Nanobody mutations against a Clostridium carrier domain

The target is a carrier domain-containing protein from Clostridium.

Target sequence: MENDRNNKELIKNEIAEVMDKLFNIQIDEESLDEPLLGKRLKLTARDLVYLYFEIKNIWNINISEESIISGKFHTINSIITLIQEN

Starting nanobody, numbered sequentially along the chain: QVQLVESGGGLVQAGGSLRLSCAASGFTSSNYIYWWYRQAPGKEREWVAAIASDGSGAWYADSVKGRFTISRDNAKNTVYLQMNSLKPEDTAVYYCNVDRRKGYKWMPEYWGQGTQVTVSA

All structures and binding outcomes here are computed rather than measured.

The variant p.Ser56Asp + p.Trp106Arg is predicted to bind worse than the starting design. Originally, Ser56 in CDR2 rests against the target's Lys56, and Trp106 in CDR3 lies against the target's Tyr50 and Phe53. The variant cannot be placed reliably, so its contacts are unknown, but a flexible, charged arginine is plausibly a poor substitute for a broad ring among aromatics.

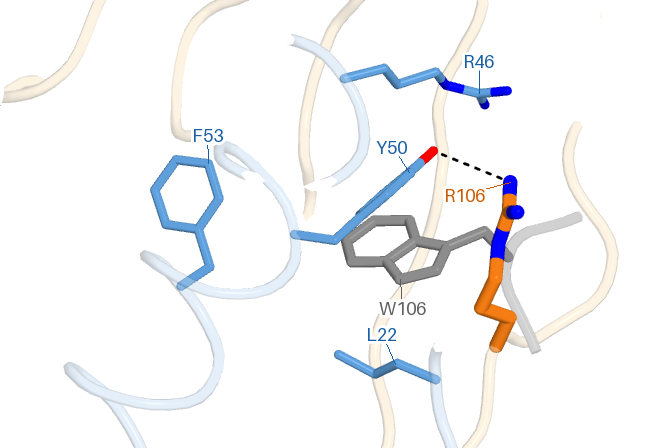
The p.Trp106Arg site with target Leu22, Arg46, Tyr50 and Phe53, showing the old side chain in gray, the new one in orange and target residues in blue. These views use one predicted model apiece and draw its polar contacts as dashes; some don't hold up in repeat predictions, and the text doesn't count them.

With p.Ser56Lys + p.Tyr104Phe, predicted binding is about the same. The new lysine only grazes the target's Tyr52 and Lys56. In CDR3, phenylalanine keeps the tyrosine's contacts with target Lys21 and Leu22 and adds Val18 and Glu54, while framework Lys65 loses touch with target Ile69. Gains and losses may cancel, and the starting design remains the running best.

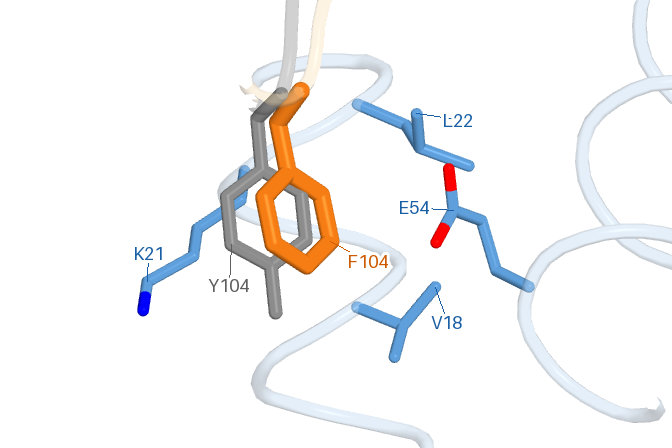
The p.Tyr104Phe mutation beside target Val18, Lys21, Leu22 and Glu54.

The pair p.Ser56Gly + p.Trp106Val is predicted to bind worse, and no dependable complex emerges. Glycine removes the side chain that meets target Lys56, and valine is probably too short to cover target Tyr50 and Phe53 as tryptophan does. Their effects cannot be separated here.

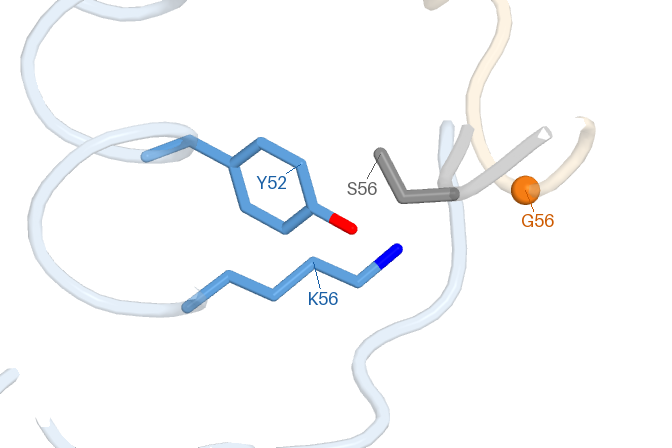
The p.Ser56Gly site with target Tyr52 and Lys56.

For p.Ser56Ala + p.Gly57Arg + p.Trp106His, the prediction is worse binding, with an uncertain pose. Alanine drops the serine hydroxyl, and arginine adds bulk at a CDR2 position that has no steady target contact. Histidine keeps a ring at 106, but a smaller, more polar one that may suit the target's aromatic surface less well.

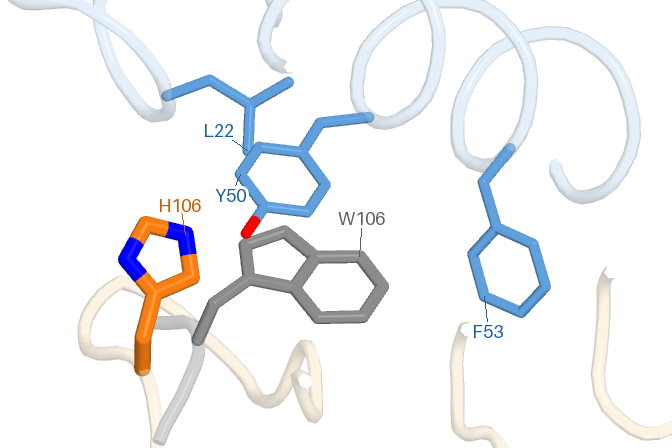
The p.Trp106His mutation, overlaid on the earlier design's pose, with target Leu22, Tyr50 and Phe53.

The combination p.Trp35Leu + p.Asp99Trp + p.Arg101His is predicted to bind worse. In the running best, Trp35 in CDR1 contacts target Arg46 and Val49. In CDR3, Asp99 forms a salt bridge with target Arg46 and a hydrogen bond to Tyr50, while Arg101 lies along target Phe53 and pairs with Glu54. The variant has no trustworthy pose, perhaps because it gives up complementary charges and a large ring together.

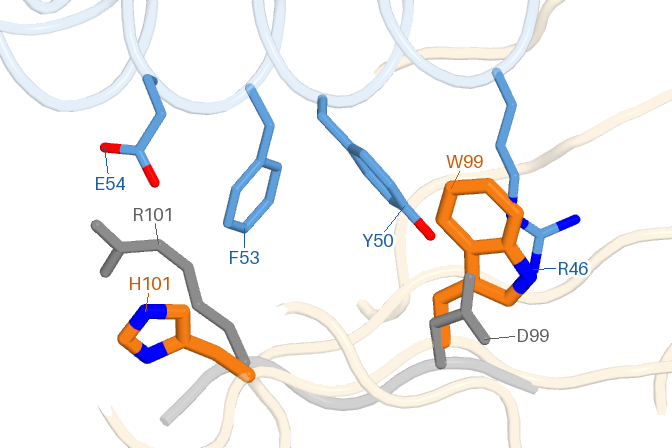
The p.Asp99Trp and p.Arg101His mutations, overlaid on the earlier pose, with target Arg46, Tyr50, Phe53 and Glu54.

Worse binding is also predicted for p.Asp99Gly + p.Arg101Met, whose position on the target is unresolved. Methionine is long like arginine but cannot form a salt bridge with target Glu54, and glycine offers no side chain to target Arg46 or Tyr50. Since Trp35 is intact this time, the CDR3 pair appears to matter in its own right.

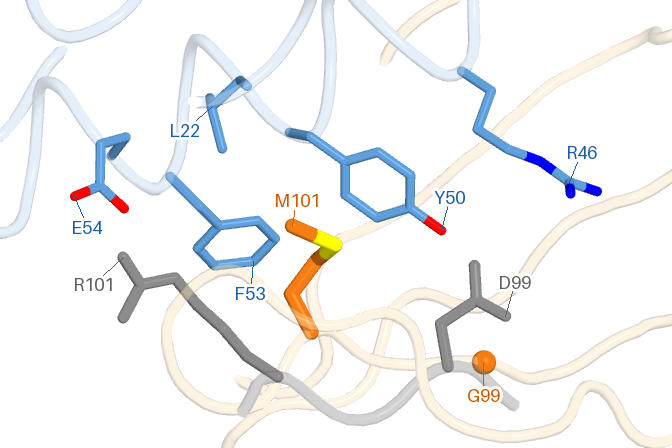
The p.Arg101Met and p.Asp99Gly sites with target Leu22, Arg46, Tyr50, Phe53 and Glu54.

The variant p.Gly57Lys + p.Trp59Phe + p.Trp106Tyr is predicted to bind worse. Trp59 in CDR2 normally sits against target Val49, Tyr52 and Ile68. Both tryptophans become smaller aromatics, which may cover too little surface, although the lysine could also be responsible. The model is too uncertain to tell.

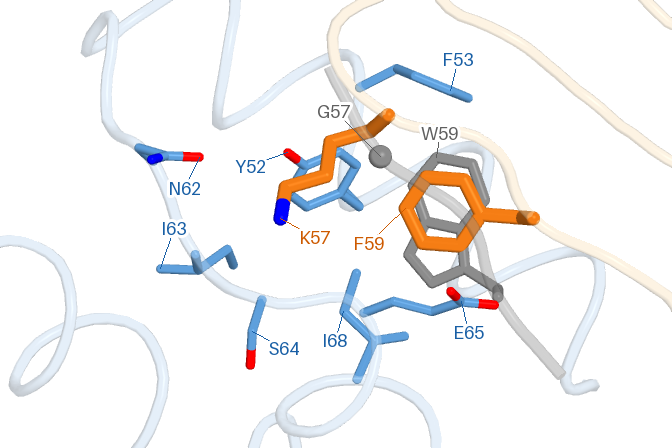
The p.Trp59Phe and p.Gly57Lys mutations near target Tyr52, Phe53, Ile63, Glu65 and Ile68.

With p.Asp54Glu + p.Arg101Glu + p.Tyr104Trp, the nanobody is predicted to bind worse and finds no settled pose. The first mutation lengthens the CDR2 acid that pairs with target Lys56, and the last enlarges the ring beside target Lys21 and Leu22. Reversing the charge at 101 is a natural suspect, since it would put an acid near the target's Glu54.

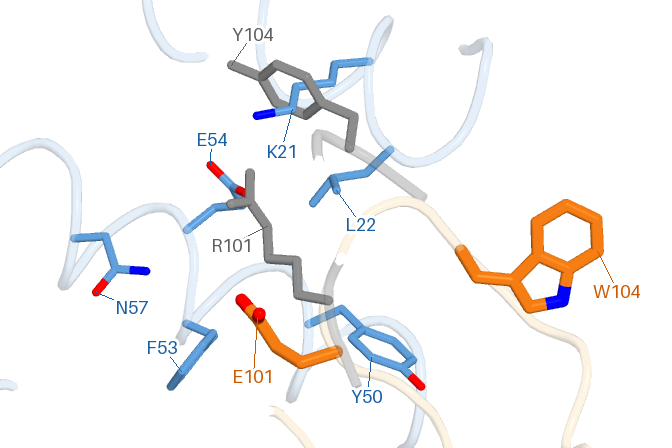
The p.Arg101Glu and p.Tyr104Trp mutations with target Lys21, Leu22, Tyr50, Phe53 and Glu54.

Combining p.Trp35Phe + p.Arg101Leu + p.Trp106Leu gives worse predicted binding, without a credible complex. All the replacements are hydrophobic, but each is smaller than the original, and leucine cannot pair with target Glu54. The target helix carrying Val49, Tyr50 and Phe53 seems to need reach and shape as well as hydrophobicity.

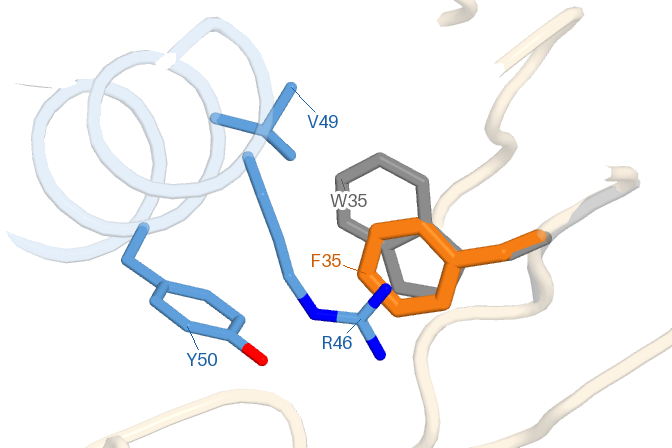
The p.Trp35Phe mutation, overlaid on the earlier pose, with target Arg46, Val49 and Tyr50.

The variant p.Asp54Ser + p.Trp106Val + p.Glu109Asp is predicted to bind worse, and its placement is again doubtful. Serine removes the charge that pairs with target Lys56, and valine takes away the ring against target Tyr50 and Phe53. Either seems a likelier cause than shortening Glu109, a CDR3 residue with no stable target contact.

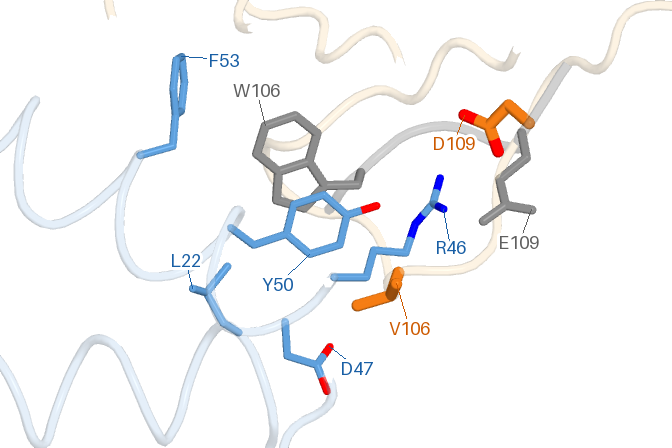
The p.Trp106Val and p.Glu109Asp mutations, overlaid on the earlier pose, with target Leu22, Arg46, Asp47, Tyr50 and Phe53.

For p.Gly57Arg + p.Asn97Trp + p.Tyr104Lys, predicted binding is worse. Asn97 in CDR3 hydrogen-bonds to target Arg46 in the running best, and tryptophan may crowd that spot. Lysine at 104 swaps a ring for a positive charge near target Lys21, and 57 again gets a long side chain. Without a reliable pose, these remain possibilities.

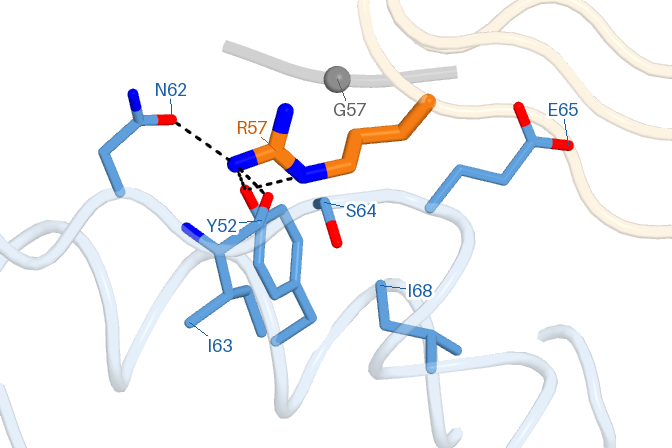
The p.Gly57Arg mutation near target Tyr52, Asn62, Ile63, Glu65 and Ile68.

The combination p.Ser56Gly + p.Asp99Glu + p.Tyr104Phe is predicted to bind better and becomes the running best. Gly56 trades the serine's contact with target Lys56 for a backbone hydrogen bond to target Tyr52. Glu99 preserves the aspartate's interactions with target Arg46 and Tyr50. Phe104 keeps target Lys21 and meets Val18 and Glu54, though it leaves Leu22.

Elsewhere, the nanobody's Trp35, Trp47 and Ala50 gain contacts with target Tyr50, Arg46 and Val49, respectively. Its Asn97 loses the hydrogen bond to target Arg46, and its Tyr37 and Lys65 lose some packing. This suggests a small resettling of the interface that cannot be credited to one mutation. Gly56 is evidently tolerated here, which points toward p.Trp106Val as the problem in their earlier pairing.

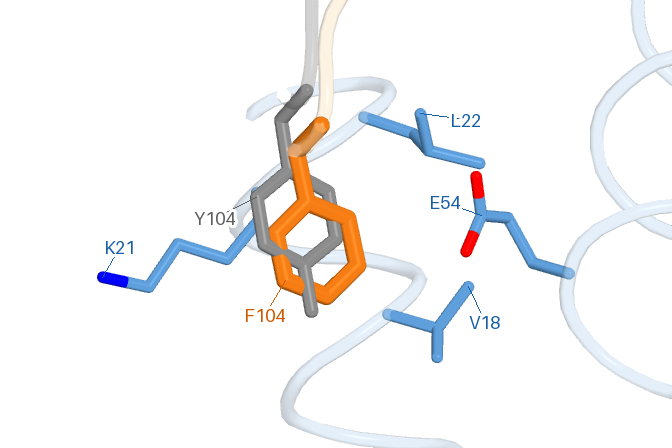
The p.Tyr104Phe mutation among target Val18, Lys21, Leu22 and Glu54.

Against this running best, p.Trp35Ala + p.Gly56Trp + p.Trp106Val is predicted to bind far worse, with no convincing pose. It strips away the rings that cover target Arg46, Val49, Tyr50 and Phe53, along with the hydrogen bond Trp106 now makes to target Glu54. The tryptophan added at 56 may also disturb the backbone approach to target Tyr52.

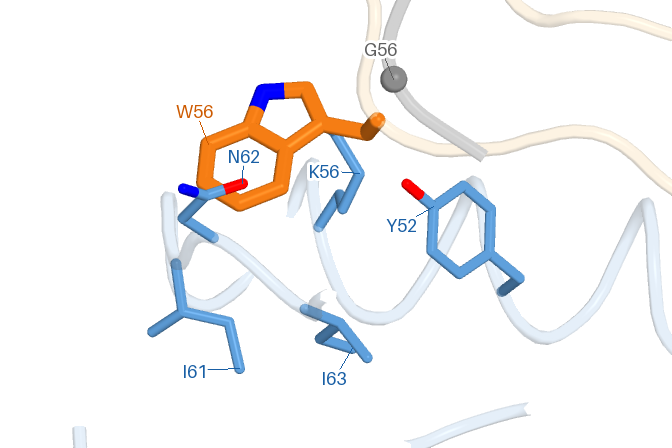
The p.Gly56Trp mutation, overlaid on the earlier pose, with target Tyr52, Lys56, Ile61, Asn62 and Ile63.

The variant p.Ala52Leu + p.Gly103Arg + p.Pro108Asp is predicted to bind far better, and all three mutations carry forward. In CDR2, Ala52 touches only target Phe53, whereas leucine also reaches target Tyr52 and Lys56. In CDR3, Gly103 just brushes target Glu54, but arginine forms a salt bridge with it and lies against Asn57 and Ile58. Position 108 has no steady target contact before or after.

The nanobody's Arg101 gives up target Glu54 and settles against Tyr50 and Phe53. Its Gly56 loses the bond to target Tyr52, while Gly57 gains a backbone hydrogen bond with Ile63 in a target loop. Filling unused space at 52 and 103 plausibly explains the gain, though neither mutation is tested alone.

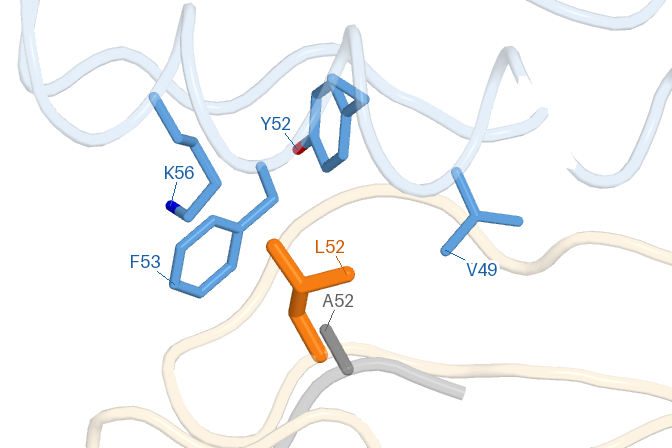
The p.Ala52Leu mutation with target Val49, Tyr52, Phe53 and Lys56.

With p.Arg103Thr + p.Phe104Tyr, the prediction is far worse binding. Threonine makes no lasting contact, so the salt bridge to target Glu54 and the packing against Asn57 and Ile58 disappear. Tyrosine touches the same target residues as phenylalanine, now Val18, Lys21, Leu22 and Glu54, but lacks its backbone hydrogen bond to Glu54. The nanobody's Gly57 also loses target Ile63. Losing the arginine looks like the larger change, although the added hydroxyl may contribute.

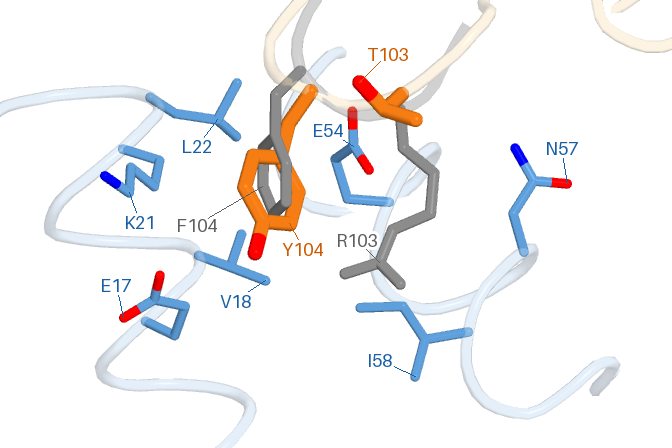
The p.Phe104Tyr and p.Arg103Thr mutations with target Val18, Lys21, Leu22, Glu54, Asn57 and Ile58.

The pair p.Gly55Pro + p.Glu99Asp is predicted to bind far worse. Gly55 in CDR2 has no steady contact, and proline only skims target Lys56. Glu99 by now contacts just target Tyr50, and aspartate keeps both that packing and the hydrogen bond, so the local contacts explain little. Farther away, Gly57 loses its bond to target Ile63, Arg101 leaves target Tyr50 and takes the Glu54 salt bridge from Arg103, and Trp106 gains contact with target Tyr50. A restricted CDR2 backbone or a shorter acid could be shifting the loops.

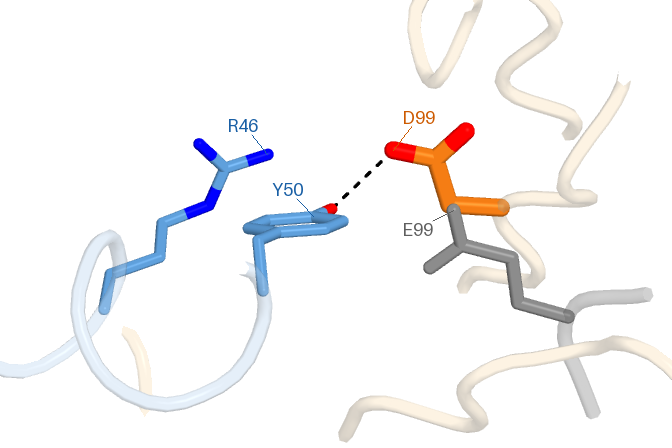
The p.Glu99Asp mutation with target Arg46 and Tyr50.

The variant p.Leu52Tyr + p.Gly57Pro is predicted to bind better and becomes the running best. The new tyrosine keeps leucine's contacts with the target's Tyr52, Phe53 and Lys56, and also reaches target Val49, hydrogen-bonding to its backbone. Proline lacks an amide hydrogen and gives up glycine's bond with target Ile63, but nestles against target Tyr52, Glu65 and Ile68. Its compact ring may fit where arginine and lysine fit poorly. In CDR1, Asn31 gains contact with target Phe53, while Arg103 in CDR3 loses target Asn57. Either mutation, or both, could supply the benefit.

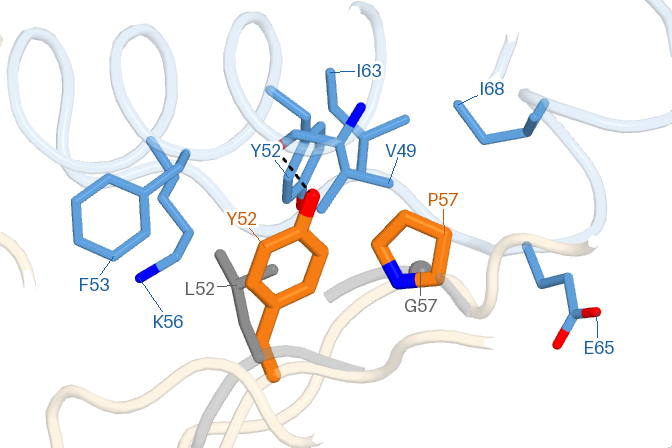
The p.Leu52Tyr and p.Gly57Pro mutations with target Val49, Tyr52, Phe53, Lys56, Ile63, Glu65 and Ile68.

This is the best design overall, with a confidently modelled interface and far better predicted binding than the start. It carries p.Ala52Tyr + p.Ser56Gly + p.Gly57Pro + p.Asp99Glu + p.Gly103Arg + p.Tyr104Phe + p.Pro108Asp.

Final sequence: QVQLVESGGGLVQAGGSLRLSCAASGFTSSNYIYWWYRQAPGKEREWVAAIYSDGGPAWYADSVKGRFTISRDNAKNTVYLQMNSLKPEDTAVYYCNVERRKRFKWMDEYWGQGTQVTVSA

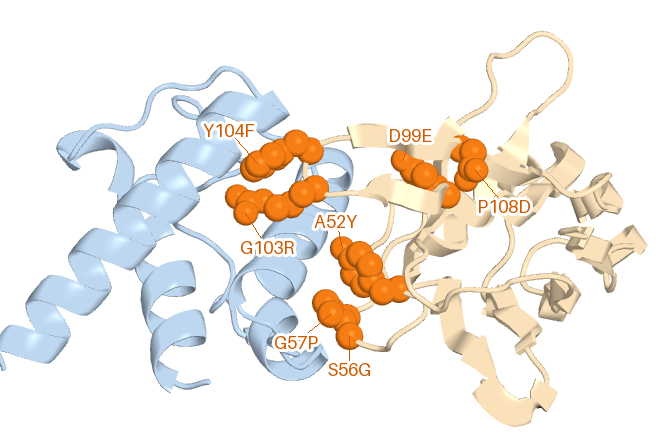
The whole final complex, with the target in pale blue, the nanobody in pale orange and side chains that differ from the start as orange spheres.

The predictions favor broad hydrophobic and aromatic coverage of the target helix bearing Arg46, Val49, Tyr50, Tyr52 and Phe53, supplied by the nanobody's Ile33, Trp35, Trp47, Tyr52 and Trp59 and the long side chain of Arg101. Around this core, they favor Asp54 opposite target Lys56, Glu99 bonded to target Tyr50, Arg103 paired with target Glu54, and Phe104 against target Val18, Lys21 and Leu22. In CDR2, they favor compact residues: Gly56, whose backbone now bonds to target Asn62, and Pro57 beside target Ile68.

The predictions argue against shrinking the nanobody's Trp35 or Trp59, removing the charges at 54, 99, 101 or 103, and placing proline at 55 or a long basic residue at 57. Trp106 also looks worth keeping: every variant replacing it is predicted to bind worse, although it is not among the final model's steady contacts. Because the mutations always come in groups, these preferences are inferences from combinations.